# A nanobody against an SH3 domain-containing protein from Oscillatoriales

The surface covered by this nanobody was a patch of strands and loops on an SH3 domain-containing protein from Oscillatoriales, where hydrophobic side chains lay among arginines and glutamates. No experimental measurements were used: all structures and binding effects were computational predictions.

Target sequence: MPQPKIYPHIIPAILAAYTILSSAALANQPPPPDAKGRFYNIDWPTWRVVDRDPRGLNCRRGPGINHSIVTRLRLMTLLTPVTPRRLEVDKDGDPWMEVRLSNGGSCFISANTWYVMPSWEEQGRR

Starting nanobody: QVQLVETGGGLVQAGGSLRLSCAASGNIFSIYVMGWFRQAPGKQRELVAAIYTEDDKYYADSVKGRFTISRDNTKGSVYLQMNSLKPEDTAVYYCAALALTRRGYLREYWGRGTQVTVSS

Numbering ran sequentially along each chain, not by an antibody scheme. Of the binder's three variable loops, CDR1 touched target Val50, while CDR2 surrounded target Arg52 with Tyr52, Glu54 and Asp56. Framework residues Phe37 and Leu47 rested on target Met76 and Leu75. CDR3 paired backbone to backbone with the target strand at Pro118 and Trp120 and formed salt bridges to target Arg48 and Glu122. Each variant was built on the best design so far, called the current lead.

## Variant 1: tryptophan in place of Tyr52

With this mutation applied, predicted binding was greatly enhanced, and the variant became the current lead. Like the tyrosine, the new CDR2 ring lay against target Arg52 and Leu75, but it also hydrogen-bonded to the backbone of target Val50. The pose shifted, and binder Asp56 came to pack on target Arg52. Broad aromatic faces suit arginine and leucine, so the gain may have reflected a better overall fit as much as the new bond.

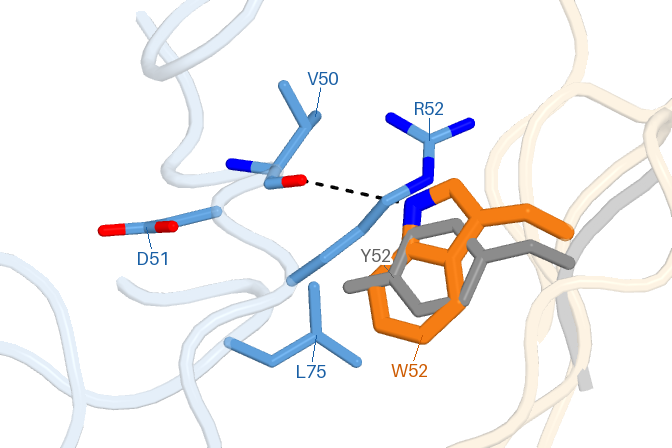
Tryptophan (orange) in place of Tyr52 (gray), with target Val50, Asp51, Arg52 and Leu75 (blue). Dashes in these pictures mark polar contacts in a single prediction; the text goes by what most predictions agree on, which may be fewer bonds.

## Variant 2: aspartate in place of Tyr32, methionine in place of Val33, phenylalanine in place of Tyr105

This combination gave a much looser predicted binder than the current lead. In CDR1, Tyr32 had touched target Val50 and Met117 and bonded to the Thr113 backbone; aspartate instead paired with target Arg52, while Met33 reached target Met76. In CDR3, Tyr105 had lain against target Pro30, Trp44 and Pro118 to Trp120, but phenylalanine met only Gln29 in a shifted pose. Binder Leu106 also lost its backbone bond to target Pro118. The new contacts apparently could not repay these losses.

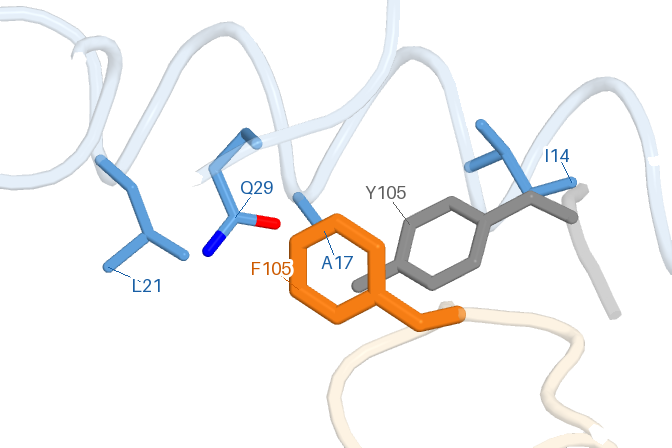
Phenylalanine in place of Tyr105 with target Leu21 and Gln29, the old binder overlaid on the new pose.

## Variant 3: glutamate in place of Asp56, serine in place of Ala96, isoleucine in place of Leu98

This binder was predicted to bind far more weakly than the current lead, and no reliable complex emerged. Asp56 had paired with target Arg52, while Ala96 and Leu98, at the start of CDR3, had both touched target Met76. A polar serine or an awkwardly branched isoleucine might have disturbed that hydrophobic contact, but the three effects could not be separated.

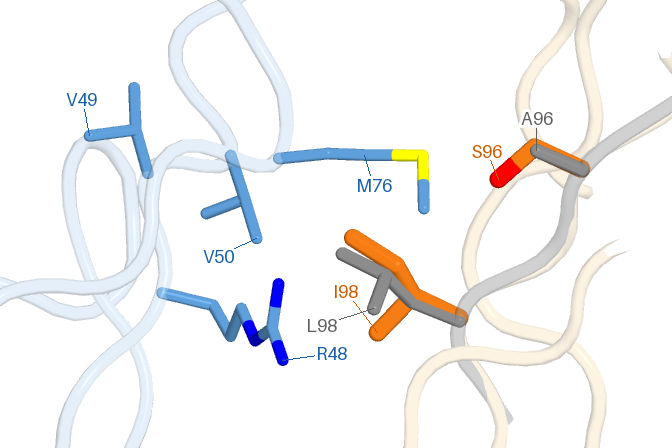
Isoleucine in place of Leu98 and serine in place of Ala96 near target Arg48 and Met76, overlaid on the earlier pose.

## Variant 4: valine in place of Tyr32, aspartate in place of Tyr105, lysine in place of Arg107

Once these mutations were made, binding was expected to fall far below that of the current lead. The model found no convincing placement. Lysine kept the charge that had paired CDR3 with target Glu122, but two interface rings were gone, and aspartate seemed a poor partner for the target prolines and tryptophans around Tyr105.

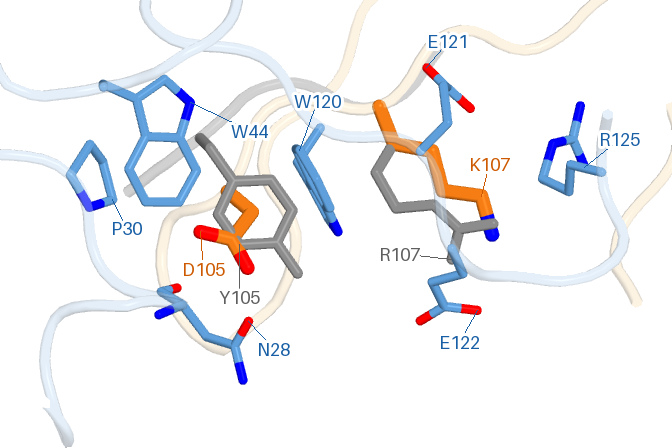
Aspartate in place of Tyr105 and lysine in place of Arg107 near target Pro30, Trp120 and Glu122, overlaid on the earlier pose.

## Variant 5: phenylalanine in place of Gly104

With this single mutation, predicted binding was greatly reduced, and the docking became uncertain. The CDR3 glycine had only grazed target Pro30, Met117 and Pro118. Presumably there was no room for a ring, or the loop needed a backbone conformation that glycine adopts most easily.

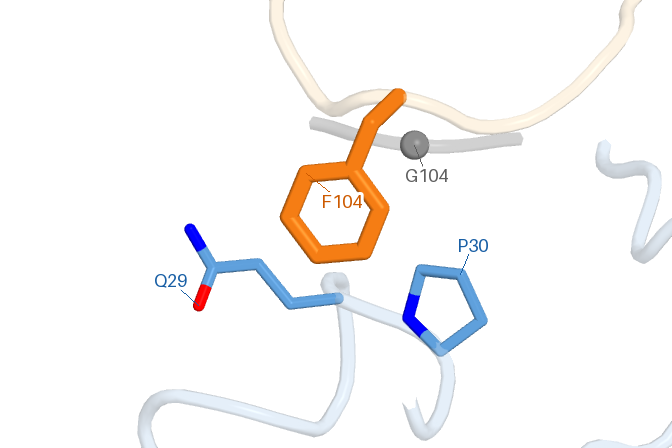
Phenylalanine in place of Gly104 near target Gln29 and Pro30, overlaid on the earlier pose.

## Variant 6: tyrosine in place of Ala50, methionine in place of Leu98, arginine in place of Glu108

The resulting binder was modelled as far looser than the current lead, without a dependable pose. Glu108 in CDR3 had formed a salt bridge with target Arg48, so arginine probably replaced attraction with repulsion. Tyrosine also added bulk where CDR2's Ala50 had brushed target Leu75, and methionine altered the side chain resting on target Arg48 and Met76. Any of these could have contributed.

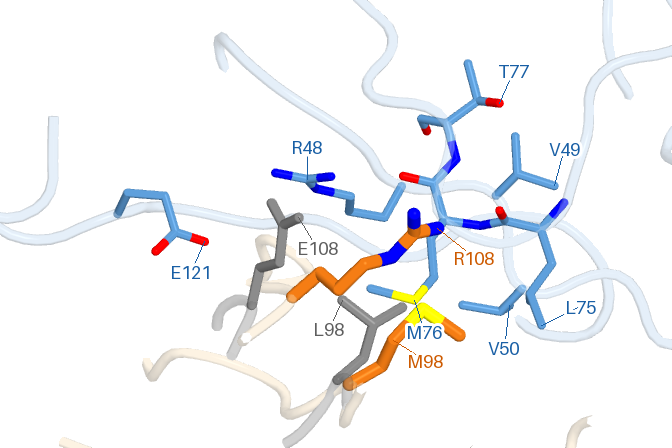
Arginine in place of Glu108 and methionine in place of Leu98 near target Arg48 and Met76, overlaid on the earlier pose.

## Variant 7: glutamate in place of Val33, tryptophan in place of Tyr105, phenylalanine in place of Leu106

This variant was computed to bind much more weakly than the current lead and could not be placed with confidence. Leu106 had packed on target Met117 and Ser119 while its backbone bonded to Pro118 and Trp120. Enlarging both it and its neighbor may have crowded that pairing, and Glu33 brought a charge near hydrophobic target Leu75.

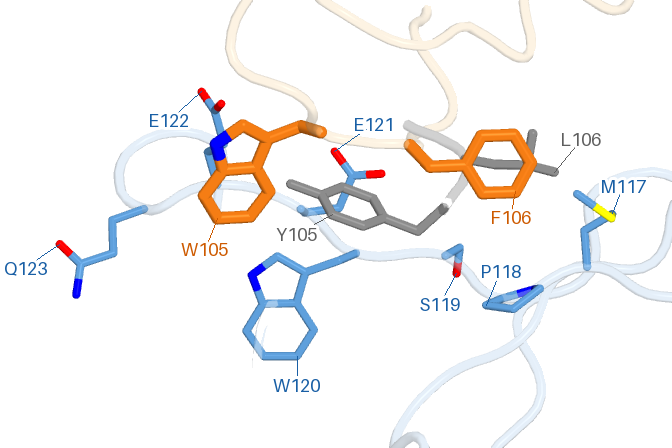
Tryptophan in place of Tyr105 and phenylalanine in place of Leu106 along target Met117 to Gln123, overlaid on the earlier pose.

## Variant 8: leucine in place of Tyr32, glutamate in place of Tyr58, glutamate in place of Tyr109

After these mutations, binding was expected to decrease relative to the current lead. Leu32 kept none of the tyrosine's contacts, Glu58 in CDR2 still touched target Pro54, and CDR3 position 109 stayed off the interface. Binder Leu47 slipped off target Leu75, and Asp56 stopped packing on target Arg52. These scattered losses perhaps outweighed new contacts with target Val50 and Ser119.

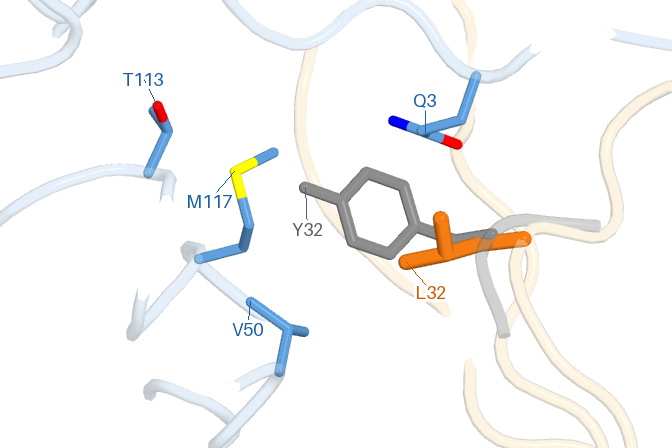
Leucine in place of Tyr32, with target Val50, Thr113 and Met117.

## Variant 9: isoleucine in place of Val33, phenylalanine in place of Trp52, aspartate in place of Glu54

With these mutations applied, predicted binding was enhanced, and the variant became the current lead. Phe52 gave up the hydrogen bond to target Val50 but still covered target Arg52 and Leu75, suggesting that the aromatic face mattered more. Asp54 kept the salt bridge to target Arg52, and Ile33 grazed target Met76.

As the pose shifted, binder Leu47, Tyr58 and Leu100 gained contacts with target Met76, Leu75 and Met117, respectively, while some packing on target Arg48, Arg52 and Pro54 was lost. Better hydrophobic coverage plausibly explained the gain, though no single mutation could be credited.

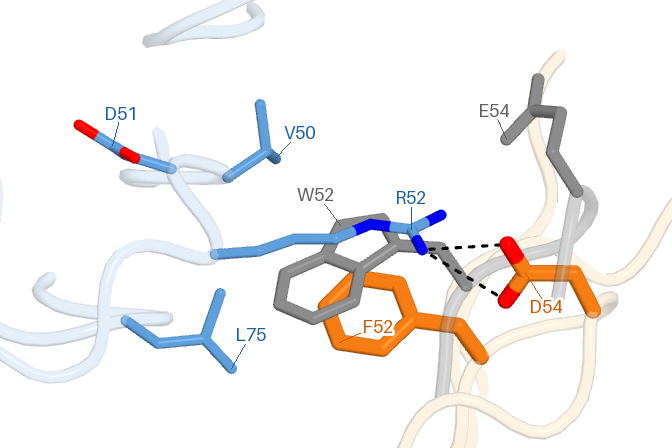
Phenylalanine in place of Trp52 and aspartate in place of Glu54, with target Val50, Arg52 and Leu75.

## Variant 10: tryptophan in place of Tyr32, arginine in place of Leu106, histidine in place of Glu108

This set produced a far looser predicted binder than the current lead, with no trustworthy complex. Glu108 had paired with target Arg48 and hydrogen-bonded to Ser119, Trp120 and Glu122. Histidine removed its negative charge, while Arg106 and Trp32 introduced charge and bulk beside target Met117. Together they probably unsettled CDR3's hold on the strand.

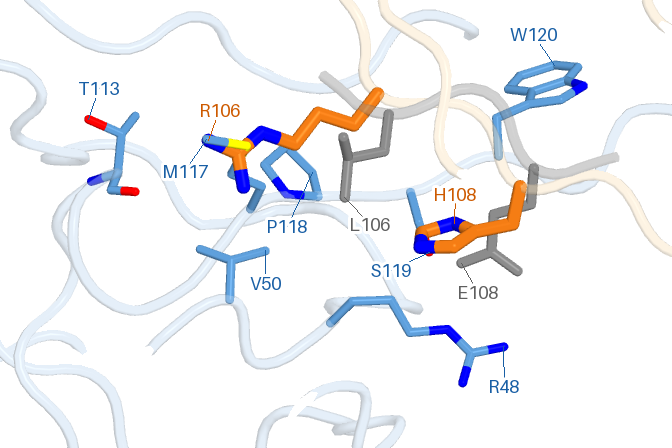
Histidine in place of Glu108 and arginine in place of Leu106 near target Arg48 and Met117 to Trp120, overlaid on the earlier pose.

## Variant 11: glycine in place of Asp55, asparagine in place of Tyr58, phenylalanine in place of Leu98

This binder was predicted to bind more strongly than the current lead and replaced it. Leu98 had been touching only target Met76, whereas phenylalanine reached Arg48 as well, and binder Ile33 settled onto Met76. In CDR2, Asn58 kept the contact with target Leu75, and position 55 made no lasting contact before or after. Binder Tyr32 left target Val50, and Glu108 stopped packing on Arg48 but kept its salt bridge. A ring suits both methionine and arginine, making Phe98 a plausible but unproven source of the gain.

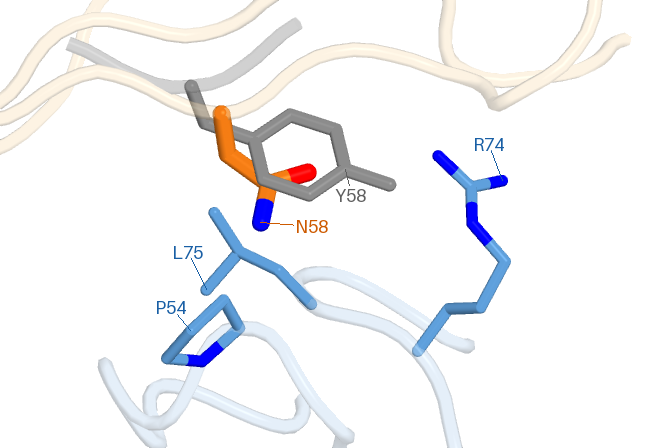
Asparagine in place of Tyr58, with target Pro54, Arg74 and Leu75.

## Variant 12: proline in place of Arg107

Once proline was introduced, binding was expected to drop far below that of the current lead, and no credible pose remained. The arginine had paired with target Glu122, between two CDR3 residues whose backbones bonded to target Trp120. Proline restricts the backbone and lacks an amide hydrogen, so it may have distorted this pairing.

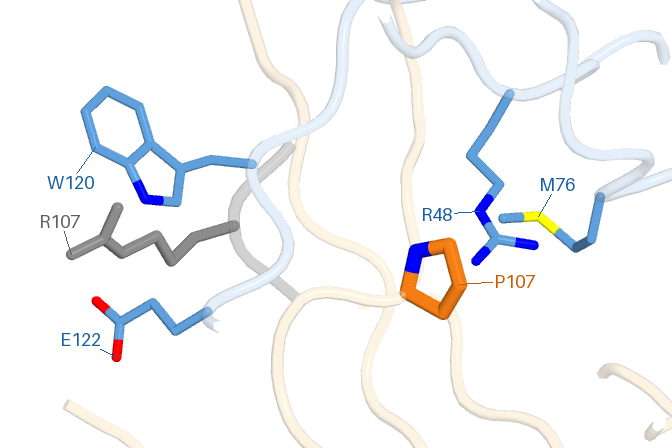
Proline in place of Arg107 near target Trp120 and Glu122, overlaid on the earlier pose.

## Variant 13: tyrosine in place of Arg107

With tyrosine here, predicted binding was roughly maintained, and the current lead stayed. The salt bridge disappeared, but the ring lay against target Trp120 and Glu122. Either this packing compensated or the bridge had contributed little.

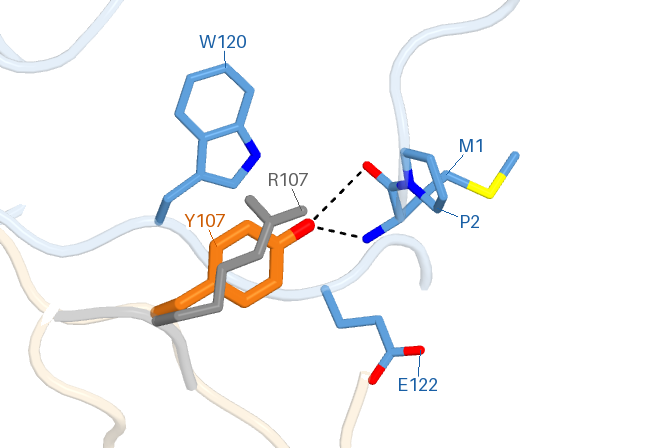
Tyrosine in place of Arg107, with target Trp120 and Glu122.

## Variant 14: asparagine in place of Arg107

This mutation gave a binder modelled as about as tight as the current lead, which was kept. Asparagine lost the bridge to target Glu122 and merely skimmed Trp120. The side chain therefore seemed to matter little, pointing to the backbone as proline's problem.

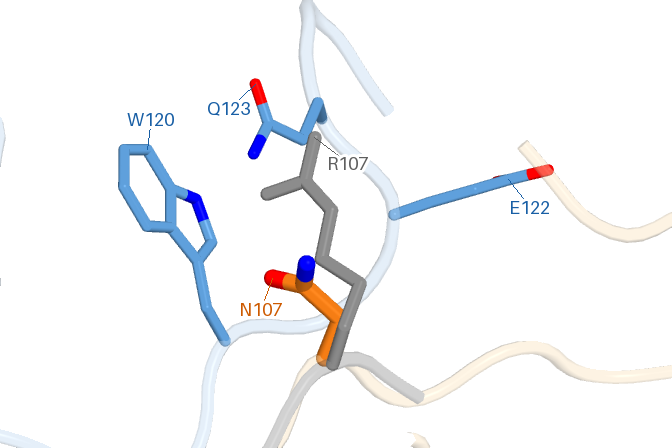
Asparagine in place of Arg107, with target Trp120, Glu122 and Gln123.

## Variant 15: aspartate in place of Tyr32, valine in place of Tyr59, tyrosine in place of Arg107

This variant was computed to bind about as strongly as the current lead and was not carried forward. Asp32 lost the contact with target Met117, CDR2 position 59 still only brushed target Arg74, and Tyr107 rested on target Trp120. Binder Leu106 gained target Arg48, while contacts from Ile33, Arg103 and Tyr105 thinned. Tyr32 thus appeared dispensable in this background.

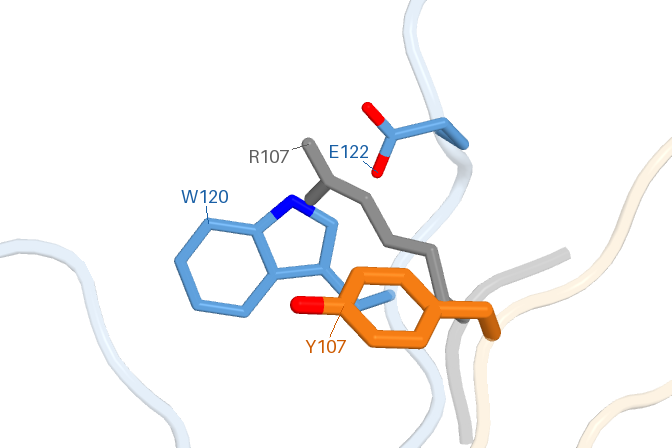
Tyrosine in place of Arg107, with target Trp120 and Glu122.

## Variant 16: glycine in place of Ala50

After this mutation, binding was expected to stay about level with the current lead, which was retained. Both residues only glanced off target Leu75, and binder Ile33 gained a contact with target Val50. The alanine's methyl group apparently added little.

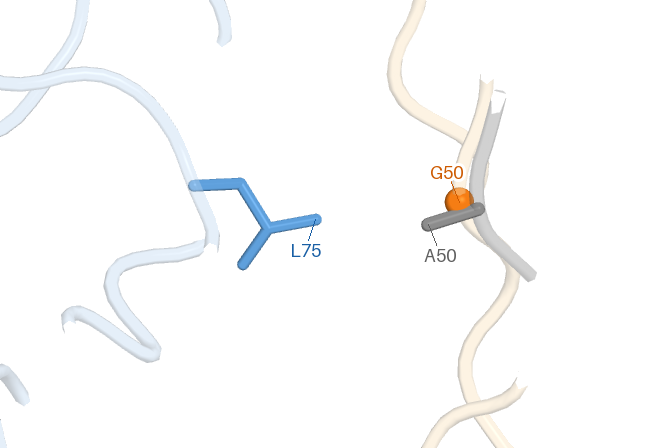
Glycine in place of Ala50, with target Leu75.

## Variant 17: serine in place of Asp54, tryptophan in place of Tyr105, histidine in place of Leu106

With these mutations applied, predicted binding was reduced relative to the current lead. Ser54 made a hydrogen bond to target Arg52 instead of a salt bridge. In a shifted pose, Trp105 left target Pro30, Pro118 and Trp120 for Gln29. His106 touched target Phe39, Met117 and Pro118 and still bonded to Trp120, but lost the backbone bond to Pro118. Weaker charge pairing and a displaced CDR3 probably outweighed new packing around target Val50.

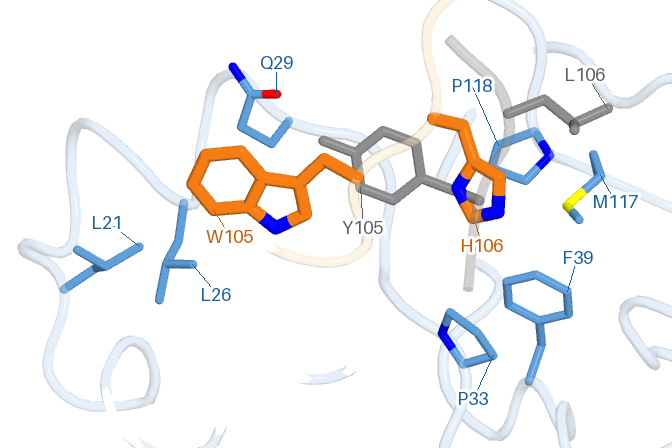
Histidine in place of Leu106 and tryptophan in place of Tyr105 with target Gln29, Phe39, Met117 and Pro118, the old binder overlaid on the new pose.

## What the target wanted from a binder

The best design was variant 11, which had a confidently modelled interface and far stronger predicted binding than the start. It carried the mutations to Ile33, Phe52, Asp54, Gly55, Asn58 and Phe98.

Final nanobody: QVQLVETGGGLVQAGGSLRLSCAASGNIFSIYIMGWFRQAPGKQRELVAAIFTDGDKNYADSVKGRFTISRDNTKGSVYLQMNSLKPEDTAVYYCAAFALTRRGYLREYWGRGTQVTVSS

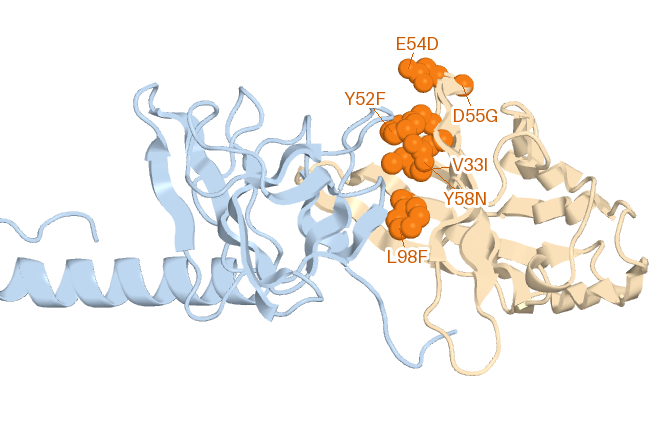
The final complex, with the target pale blue, the binder pale orange and side chains that differ from the start as orange spheres.

The predictions favored hydrophobic cover for target Leu75 and Met76, supplied by binder Ile33, Phe37, Leu47, Phe52 and Phe98. Target arginines were well served by an aromatic ring together with acidic side chains: Phe52, Asp54 and Asp56 for Arg52, and Phe98 and Glu108 for Arg48. Along target Met117 to Trp120, the predictions favored keeping binder Tyr105, Leu106 and Glu108 with their packing and backbone bonds. Every variant that replaced one of these fared worse, although always alongside other mutations.

Binder position 107 accepted arginine, tyrosine or asparagine, and position 50 accepted alanine or glycine. The clearest things to avoid, each tested alone, were a bulky ring in place of Gly104 and proline in place of Arg107, both of which probably disturbed CDR3 where it met the target strand.